The starting design was a 122-residue nanobody (VHH) modelled against an RNA polymerase sigma factor 70 region 4 type 2 domain-containing protein from Streptomycetaceae. It sat across a helix near the target's N terminus, using all three CDRs and part of its framework.

Target sequence: MTIPVRLLRELFRNLQAWNALYEIEGKDTITGPDRSEYCIHDIVHLYLTAVNGRGANGKHLLSPRQREAIQLFLIENRPEREVARIMGVSEDNPVASYATQGLVRLNQLIETGVIPGVGDREDEAVAA

Starting nanobody: EVQLVESGGGLVQPGGSLTLSCAASGFTFSDSPMAWYRQAPGKKRELVAGINTGDFTAYMDSVKGRFTISRDNAKNSVYLQMNSLRAEDTAVYYCARLSVHGRRFGNYSFSWGQGTLVTVSS

Backbone model:
Amino acid sequence: MTIPVRLLRELFRNLQAWNALYEIEGKDTITGPDRSEYCIHDIVHLYLTAVNGRGANGKHLLSPRQREAIQLFLIENRPEREVARIMGVSEDNPVASYATQGLVRLNQLIETGVIPGVGDREDEAVAA
Amino acid sequence: EVQLVESGGGLVQPGGSLTLSCAASGFTFSDSPMAWYRQAPGKKRELVAGINTGDFTAYMDSVKGRFTISRDNAKNSVYLQMNSLRAEDTAVYYCARLSVHGRRFGNYSFSWGQGTLVTVSS
């Protein structure tokens, strides 16, 4: 199942904090404003798939700029101006747009079955 | 300087309700994950509920459906509405802020308030 891009962005922006809560307290589920429950482990896996995942052709699933924006702007919460300098893009070319494009692409990959959606990884990953 | 000041604790009867408040200062509140923890005598401090940006929340199972965490970014405050209180909810309740320090997972610390006592007793 896909997650609306607005909510997925917030999940990624807070993922380090939620993962810390999971590691410290063992609490692996959180509730979104949409009343849906999200498994923190699934969101971490989706993030790792976004930045490290490769398709059958051996190429990354997301573009280099999408991966950098997700990692630096969303996961690490760095100021947009700093991320723009690191990525070598002008400050007029918003880093947030690359991050959003990456999240849209992840949802497309879920919709087409290339990667599992949130809640779709029940036991299959454990059994493998 | 990070400051977290809890209030609203007291003595209530079983089945009663109580609202805890935490006033925060010294950091960018709207960007910060916040939580309520509690510690009963002789027990470890435990998570009660957490809240982050975008209205995402987490609850321990025993309080789910009875307690509601919320935040008001305009007032730099986080709240815990406690309904259907039980004797086992008796504890000192602490407001907490989680800070993520590094650019990699695992680099975090907590800031704690002084706590507010909740006693649920006949």

Numbering is sequential along each chain and follows no antibody scheme. In CDR2, Phe56 lay between that helix and a neighbouring strand, while Thr57 made a backbone hydrogen bond with target Thr31. CDR3 covered the helix from target Leu15 to Ile24 and reached over to Glu76, Arg78 and Glu82. From the framework, Tyr37 hydrogen-bonded to target Glu25, and Asp61 and Lys64 formed salt bridges with target Lys27 and Glu37, respectively. Every structure and outcome here is a computed prediction, with no lab measurement behind it.

The first candidate had phenylalanine in place of Gly54 in CDR2, and the predicted effect on affinity was detrimental. The glycine had only grazed target Glu10 and Pro33, and with the ring added the nanobody could not be placed reliably. The loop may lack room there, or need glycine's flexibility. The starting design remained the current lead.

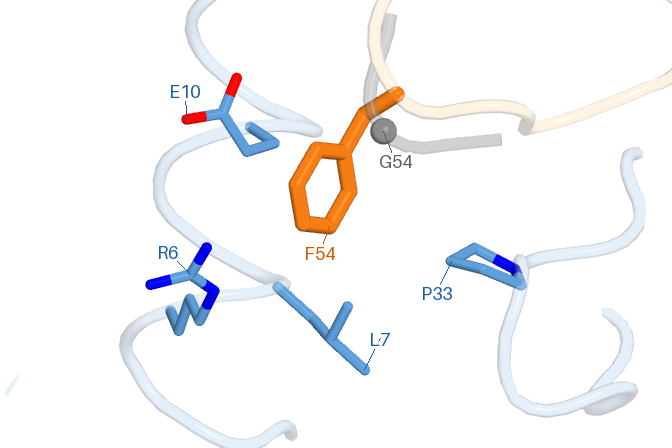
Phenylalanine (orange) in place of Gly54 (gray), with target Arg6, Leu7, Glu10 and Pro33 in blue. The close-ups each come from a single predicted structure, whose polar contacts are dashed; only those that persist from model to model count as bonds in the text.

After tyrosine went in place of Arg103 in CDR3, predicted affinity was about the same. Arginine had formed a salt bridge with target Glu82, but also held its positive charge near target Arg78. Tyrosine gave up both the attraction and the repulsion while still resting against target Glu76 and Arg78, perhaps an even trade. The edit was not kept.

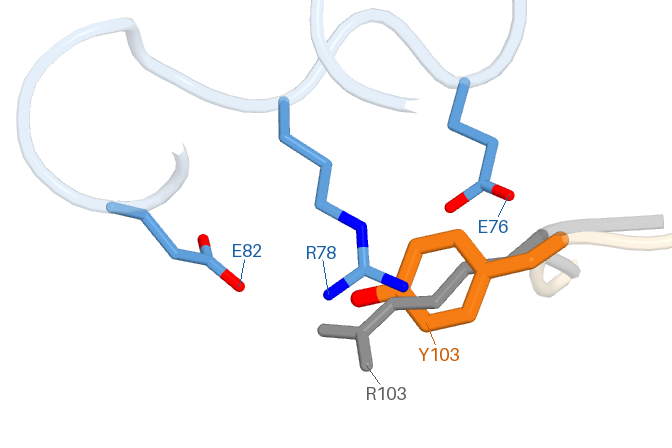
Tyrosine in place of Arg103, with target Glu76, Arg78 and Glu82.

With lysine in place of Arg103, the modelled binder appeared to match the current lead, which stayed as it was. Lysine retained the charge but touched only target Glu76, suggesting that the bridge to target Glu82 was worth little overall.

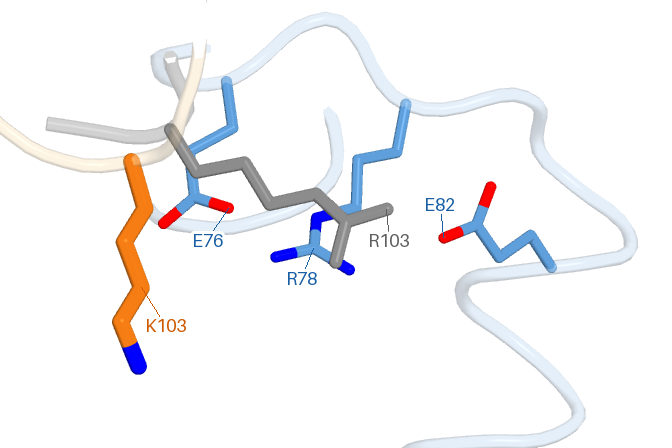
Lysine in place of Arg103, with target Glu76, Arg78 and Glu82.

For this binder, arginine in place of Asn52 together with lysine in place of Ala58 was predicted to hinder binding severely. Both original CDR2 residues had leaned on target Trp18, and the candidate had no dependable bound position. Two long, positive side chains may have crowded the tryptophan, with lysine also facing like charge at target Lys27. Neither edit could be blamed alone, and both were dropped.

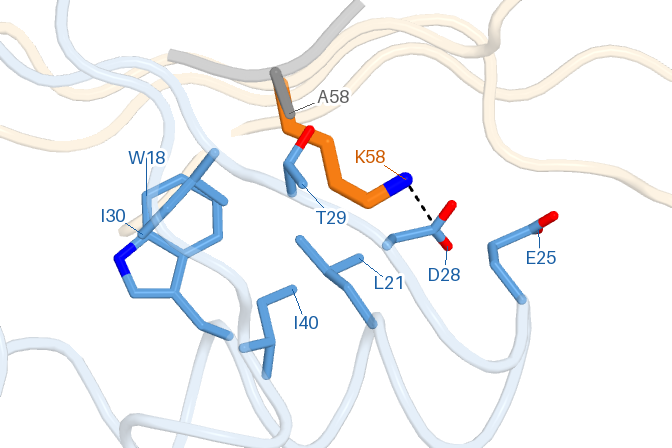
Lysine in place of Ala58, with target residues including Trp18, Leu21, Glu25 and Thr29.

With histidine in place of Val100 in CDR3, binding was expected to be reduced, and valine stayed. It had sat against target Gln16 and Ala17, whereas the histidine candidate gave no trustworthy arrangement to inspect. A larger, more polar ring plausibly fitted poorly so close to the helix.

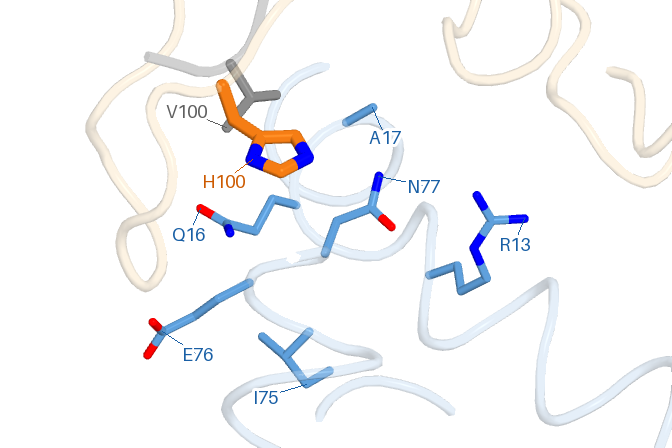
Histidine in place of Val100, with target residues including Arg13, Gln16 and Ala17.

Next came leucine in place of the binder's Pro33 in CDR1, and the predicted effect on affinity was strongly beneficial. Proline had reached only target Ala17, while leucine extended to Trp18 as well. The binder's Thr53 lost hydrogen bonds to target Glu10 and Asn14, but covering more of the helix's hydrophobic face apparently outweighed that. This candidate became the current lead.

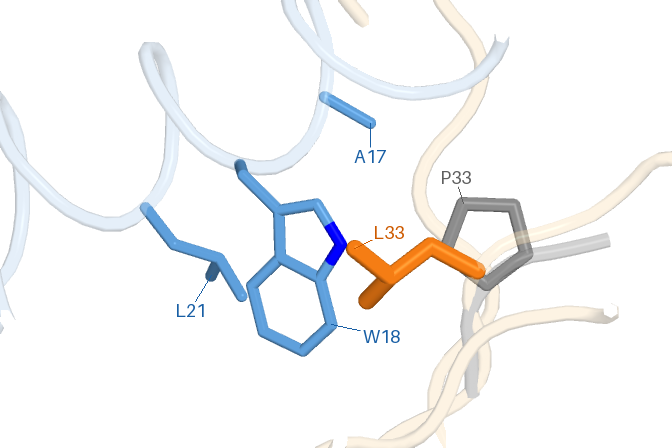
Leucine in place of the binder's Pro33, with target Ala17, Trp18 and Leu21.

After methionine went in place of Phe56, computed affinity was lower. Both side chains touched target Leu11, Trp18 and Ile30, but methionine lost target Leu7, Gly32, Pro33 and Tyr38 while picking up Glu10. A slim, flexible chain probably could not fill the space between helix and strand as a broad ring did. Phenylalanine was retained.

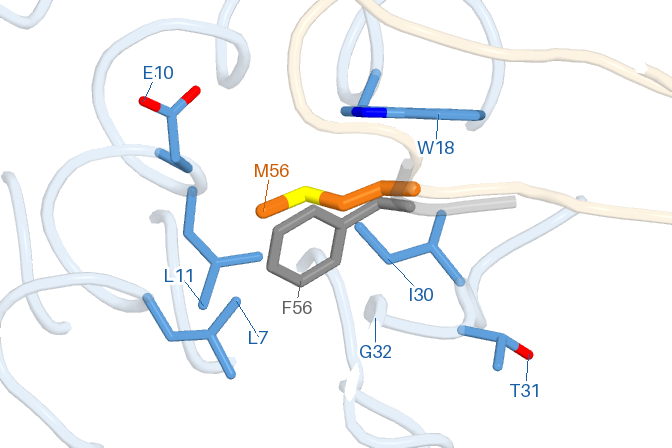
Methionine in place of Phe56, with target residues including Leu7, Leu11, Trp18 and Ile30.

With tyrosine in place of Gly102 and leucine in place of Arg103, the modelled binder appeared to underperform the current lead. Glycine had made little contact, and tyrosine now lay against target Glu76 and Arg78, which leucine only brushed. Further along CDR3, Phe105 came away from target Leu15, Asn19 and Tyr47. The pair may have shifted the loop out of a more valuable contact, and neither edit was kept.

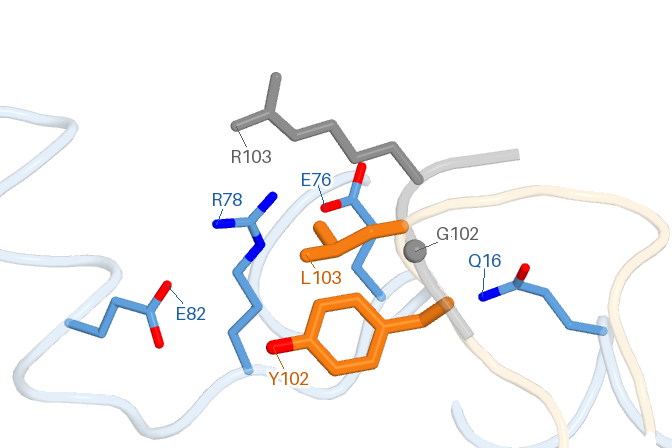
Tyrosine in place of Gly102 and leucine in place of Arg103, with target Gln16, Glu76, Arg78 and Glu82.

Tryptophan in place of Arg103 was predicted to hinder binding and was set aside. Like the arginine in the current lead, it touched target Glu76, and it removed the positive charge near target Arg78. Those contacts did not explain the decline.

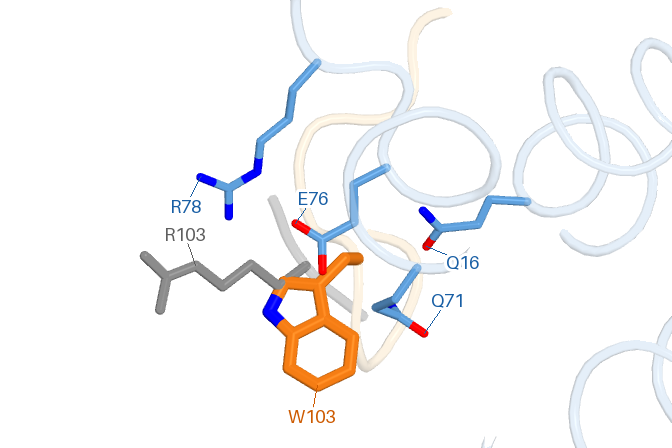
Tryptophan in place of Arg103, with target Gln16, Gln71, Glu76 and Arg78.

With threonine in place of Ala58, binding was expected to be enhanced. Alanine had touched target Trp18 and Lys27. Threonine kept the tryptophan contact, let go of the lysine and hydrogen-bonded to the backbone of target Thr29. Its hydroxyl likely secured the edge of the strand without adding much bulk. The edit joined Leu33 in the current lead.

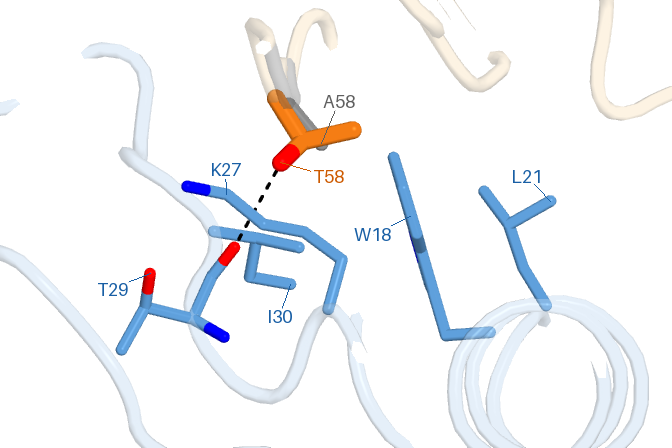
Threonine in place of Ala58, with target residues including Trp18, Lys27 and Thr29.

The next candidate combined serine in place of Asn52 with phenylalanine in place of Tyr108, and the predicted effect on affinity was beneficial. Serine preserved the contacts with target Asn14 and Trp18 and added a hydrogen bond to the tryptophan, whose ring NH is a good donor. In CDR3, phenylalanine covered target Ala20 and Ile24 as tyrosine had, a nonpolar patch with no obvious need for a hydroxyl. Elsewhere, the backbones of binder Thr53 and Phe105 gained hydrogen bonds to target Asn14 and Gln16, respectively, and binder Leu98 reached target Leu21. Both edits entered the current lead, though their contributions could not be separated.

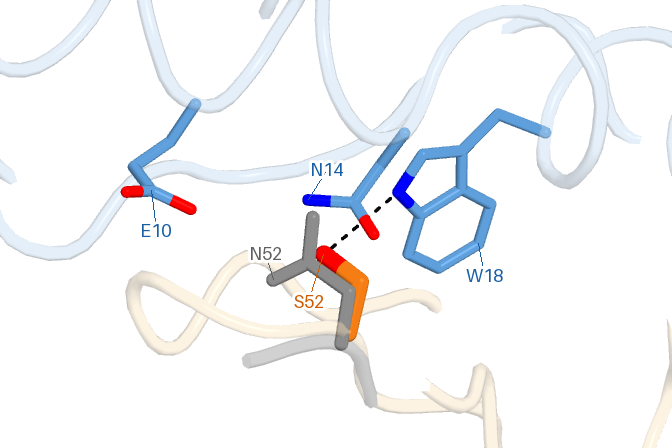
Serine in place of Asn52, with target Glu10, Asn14 and Trp18.

After tryptophan went in place of Gly50 in CDR2, predicted affinity was far lower. Glycine had sat just within reach of target Trp18. The new ring met target Leu21, but binder Leu47 lost that same residue, binder Leu33 lost target Trp18, and a salt bridge from binder Asp31 to target Arg13 disappeared. The bulk seemed to wedge the surfaces apart, and the edit was discarded.

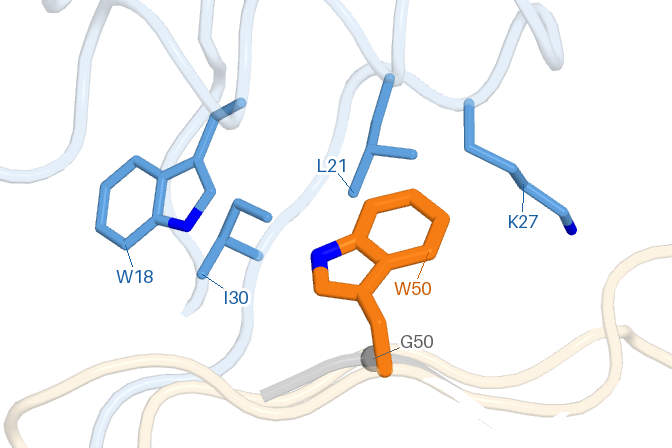
Tryptophan in place of Gly50, with target Trp18, Leu21, Lys27 and Ile30.

With threonine in place of Ser52, the binder appeared to match the current lead in the prediction. Threonine made the same contacts with target Asn14 and Trp18, including the hydrogen bond to the tryptophan, although binder Thr53 lost its backbone bond to target Asn14. Either small hydroxyl side chain seemed to serve, and serine stayed.

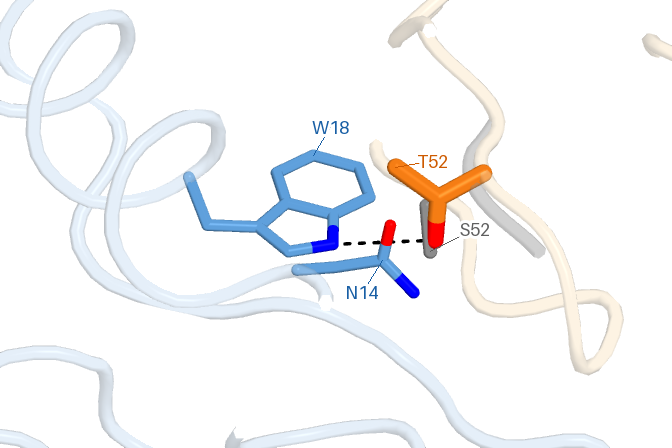
Threonine in place of Ser52, with target Asn14 and Trp18.

For this binder, glycine in place of Arg103 was computed to be binding-neutral. In the current lead, arginine had salt bridges to target Glu76 and Glu82, still with target Arg78 close by. Glycine left only glancing contacts. Solvent competition and the nearby like charge may have cancelled most of the bridges' value. The edit was not carried forward.

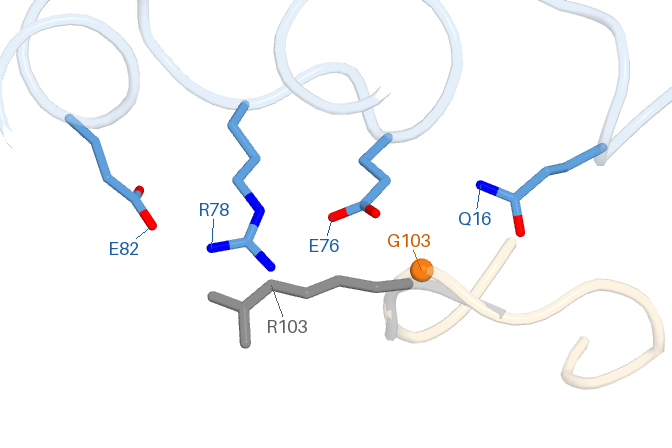
Glycine in place of Arg103, with target Gln16, Glu76, Arg78 and Glu82.

With leucine in place of Ile51 and isoleucine in place of Leu98, binding was expected to be maintained. Position 51 in CDR2 hardly reached target Trp18 either way. In CDR3, isoleucine held target Ala17 and Leu21 but lost Ala20, while target Leu21 traded a contact with binder Leu47 for one with Phe110. These isomer swaps looked like a reshuffling of similar hydrophobic contacts, and the current lead was unchanged.

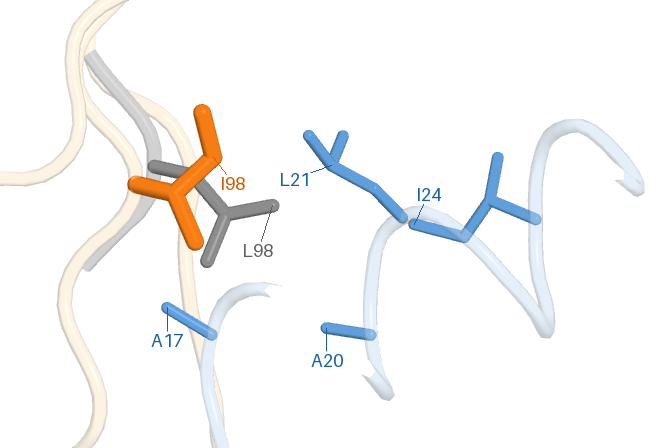
Isoleucine in place of Leu98, with target Ala17, Ala20, Leu21 and Ile24.

For aspartate in place of Gly50, the predicted effect on affinity was detrimental. Like tryptophan, it touched target Leu21 while binder Leu33 and Leu47 lost their respective contacts with target Trp18 and Leu21. Binder Ser52 also slipped off target Asn14. Even a modest side chain apparently disturbed this spot, and a charge beside nonpolar residues probably added to the cost. Glycine stayed.

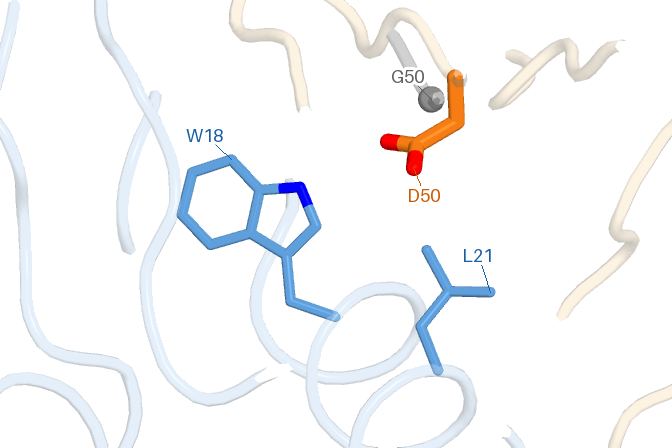
Aspartate in place of Gly50, with target Trp18 and Leu21.

After alanine went in place of Leu33 and glutamine in place of Arg103, computed affinity was lower, and both edits were dropped. Leucine had by now spanned target Ala17, Trp18 and Leu21, whereas alanine scarcely reached the helix. Glutamine remained against target Glu76 and Arg78 without the salt bridges. Since even glycine had been tolerated at 103, losing the leucine was the likelier cause, though alanine was not tested alone.

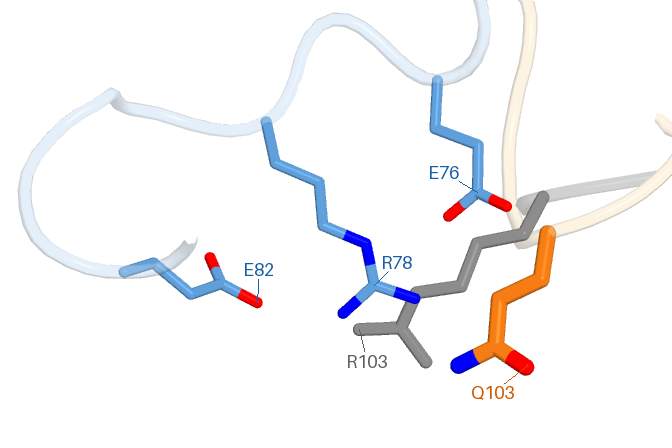
Glutamine in place of Arg103, with target Glu76, Arg78 and Glu82.

The best design overall carried leucine in place of Pro33, serine in place of Asn52, threonine in place of Ala58 and phenylalanine in place of Tyr108. Its interface was modelled with confidence, and it was predicted to bind far better than the start.

Final nanobody: EVQLVESGGGLVQPGGSLTLSCAASGFTFSDSLMAWYRQAPGKKRELVAGISTGDFTTYMDSVKGRFTISRDNAKNSVYLQMNSLRAEDTAVYYCARLSVHGRRFGNFSFSWGQGTLVTVSS

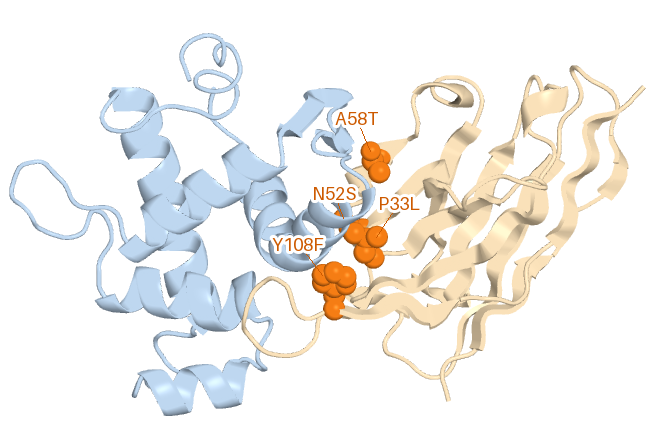
The whole final complex, with the target in pale blue, the binder in pale orange and the side chains that differ from the start as orange spheres.

Against this target, the predictions favored a close hydrophobic fit around its Ala17, Trp18 and Leu21. On the binder, that meant leucine at 33, the clearest single gain, and a broad aromatic ring at 56. Small hydroxyl side chains suited the positions beside target Trp18, with serine or threonine at 52 bonding to the tryptophan and threonine at 58 bonding to the neighbouring strand. The favored design also kept nonpolar CDR3 residues at 98, 100, 105, 108 and 110 along the helix, plus the framework's polar contacts, although several of these were never varied.

The predictions disfavored bulk or charge at the binder's Gly50, a large ring at Gly54, histidine at 100, and long positive side chains at 52 and 58 together. Position 103 accepted tyrosine, lysine or glycine, though not tryptophan, and its salt bridges seemed to add little. Candidates that gained a contact while pulling the binder's Leu33 or Phe105 away from their partners were predicted to bind more weakly.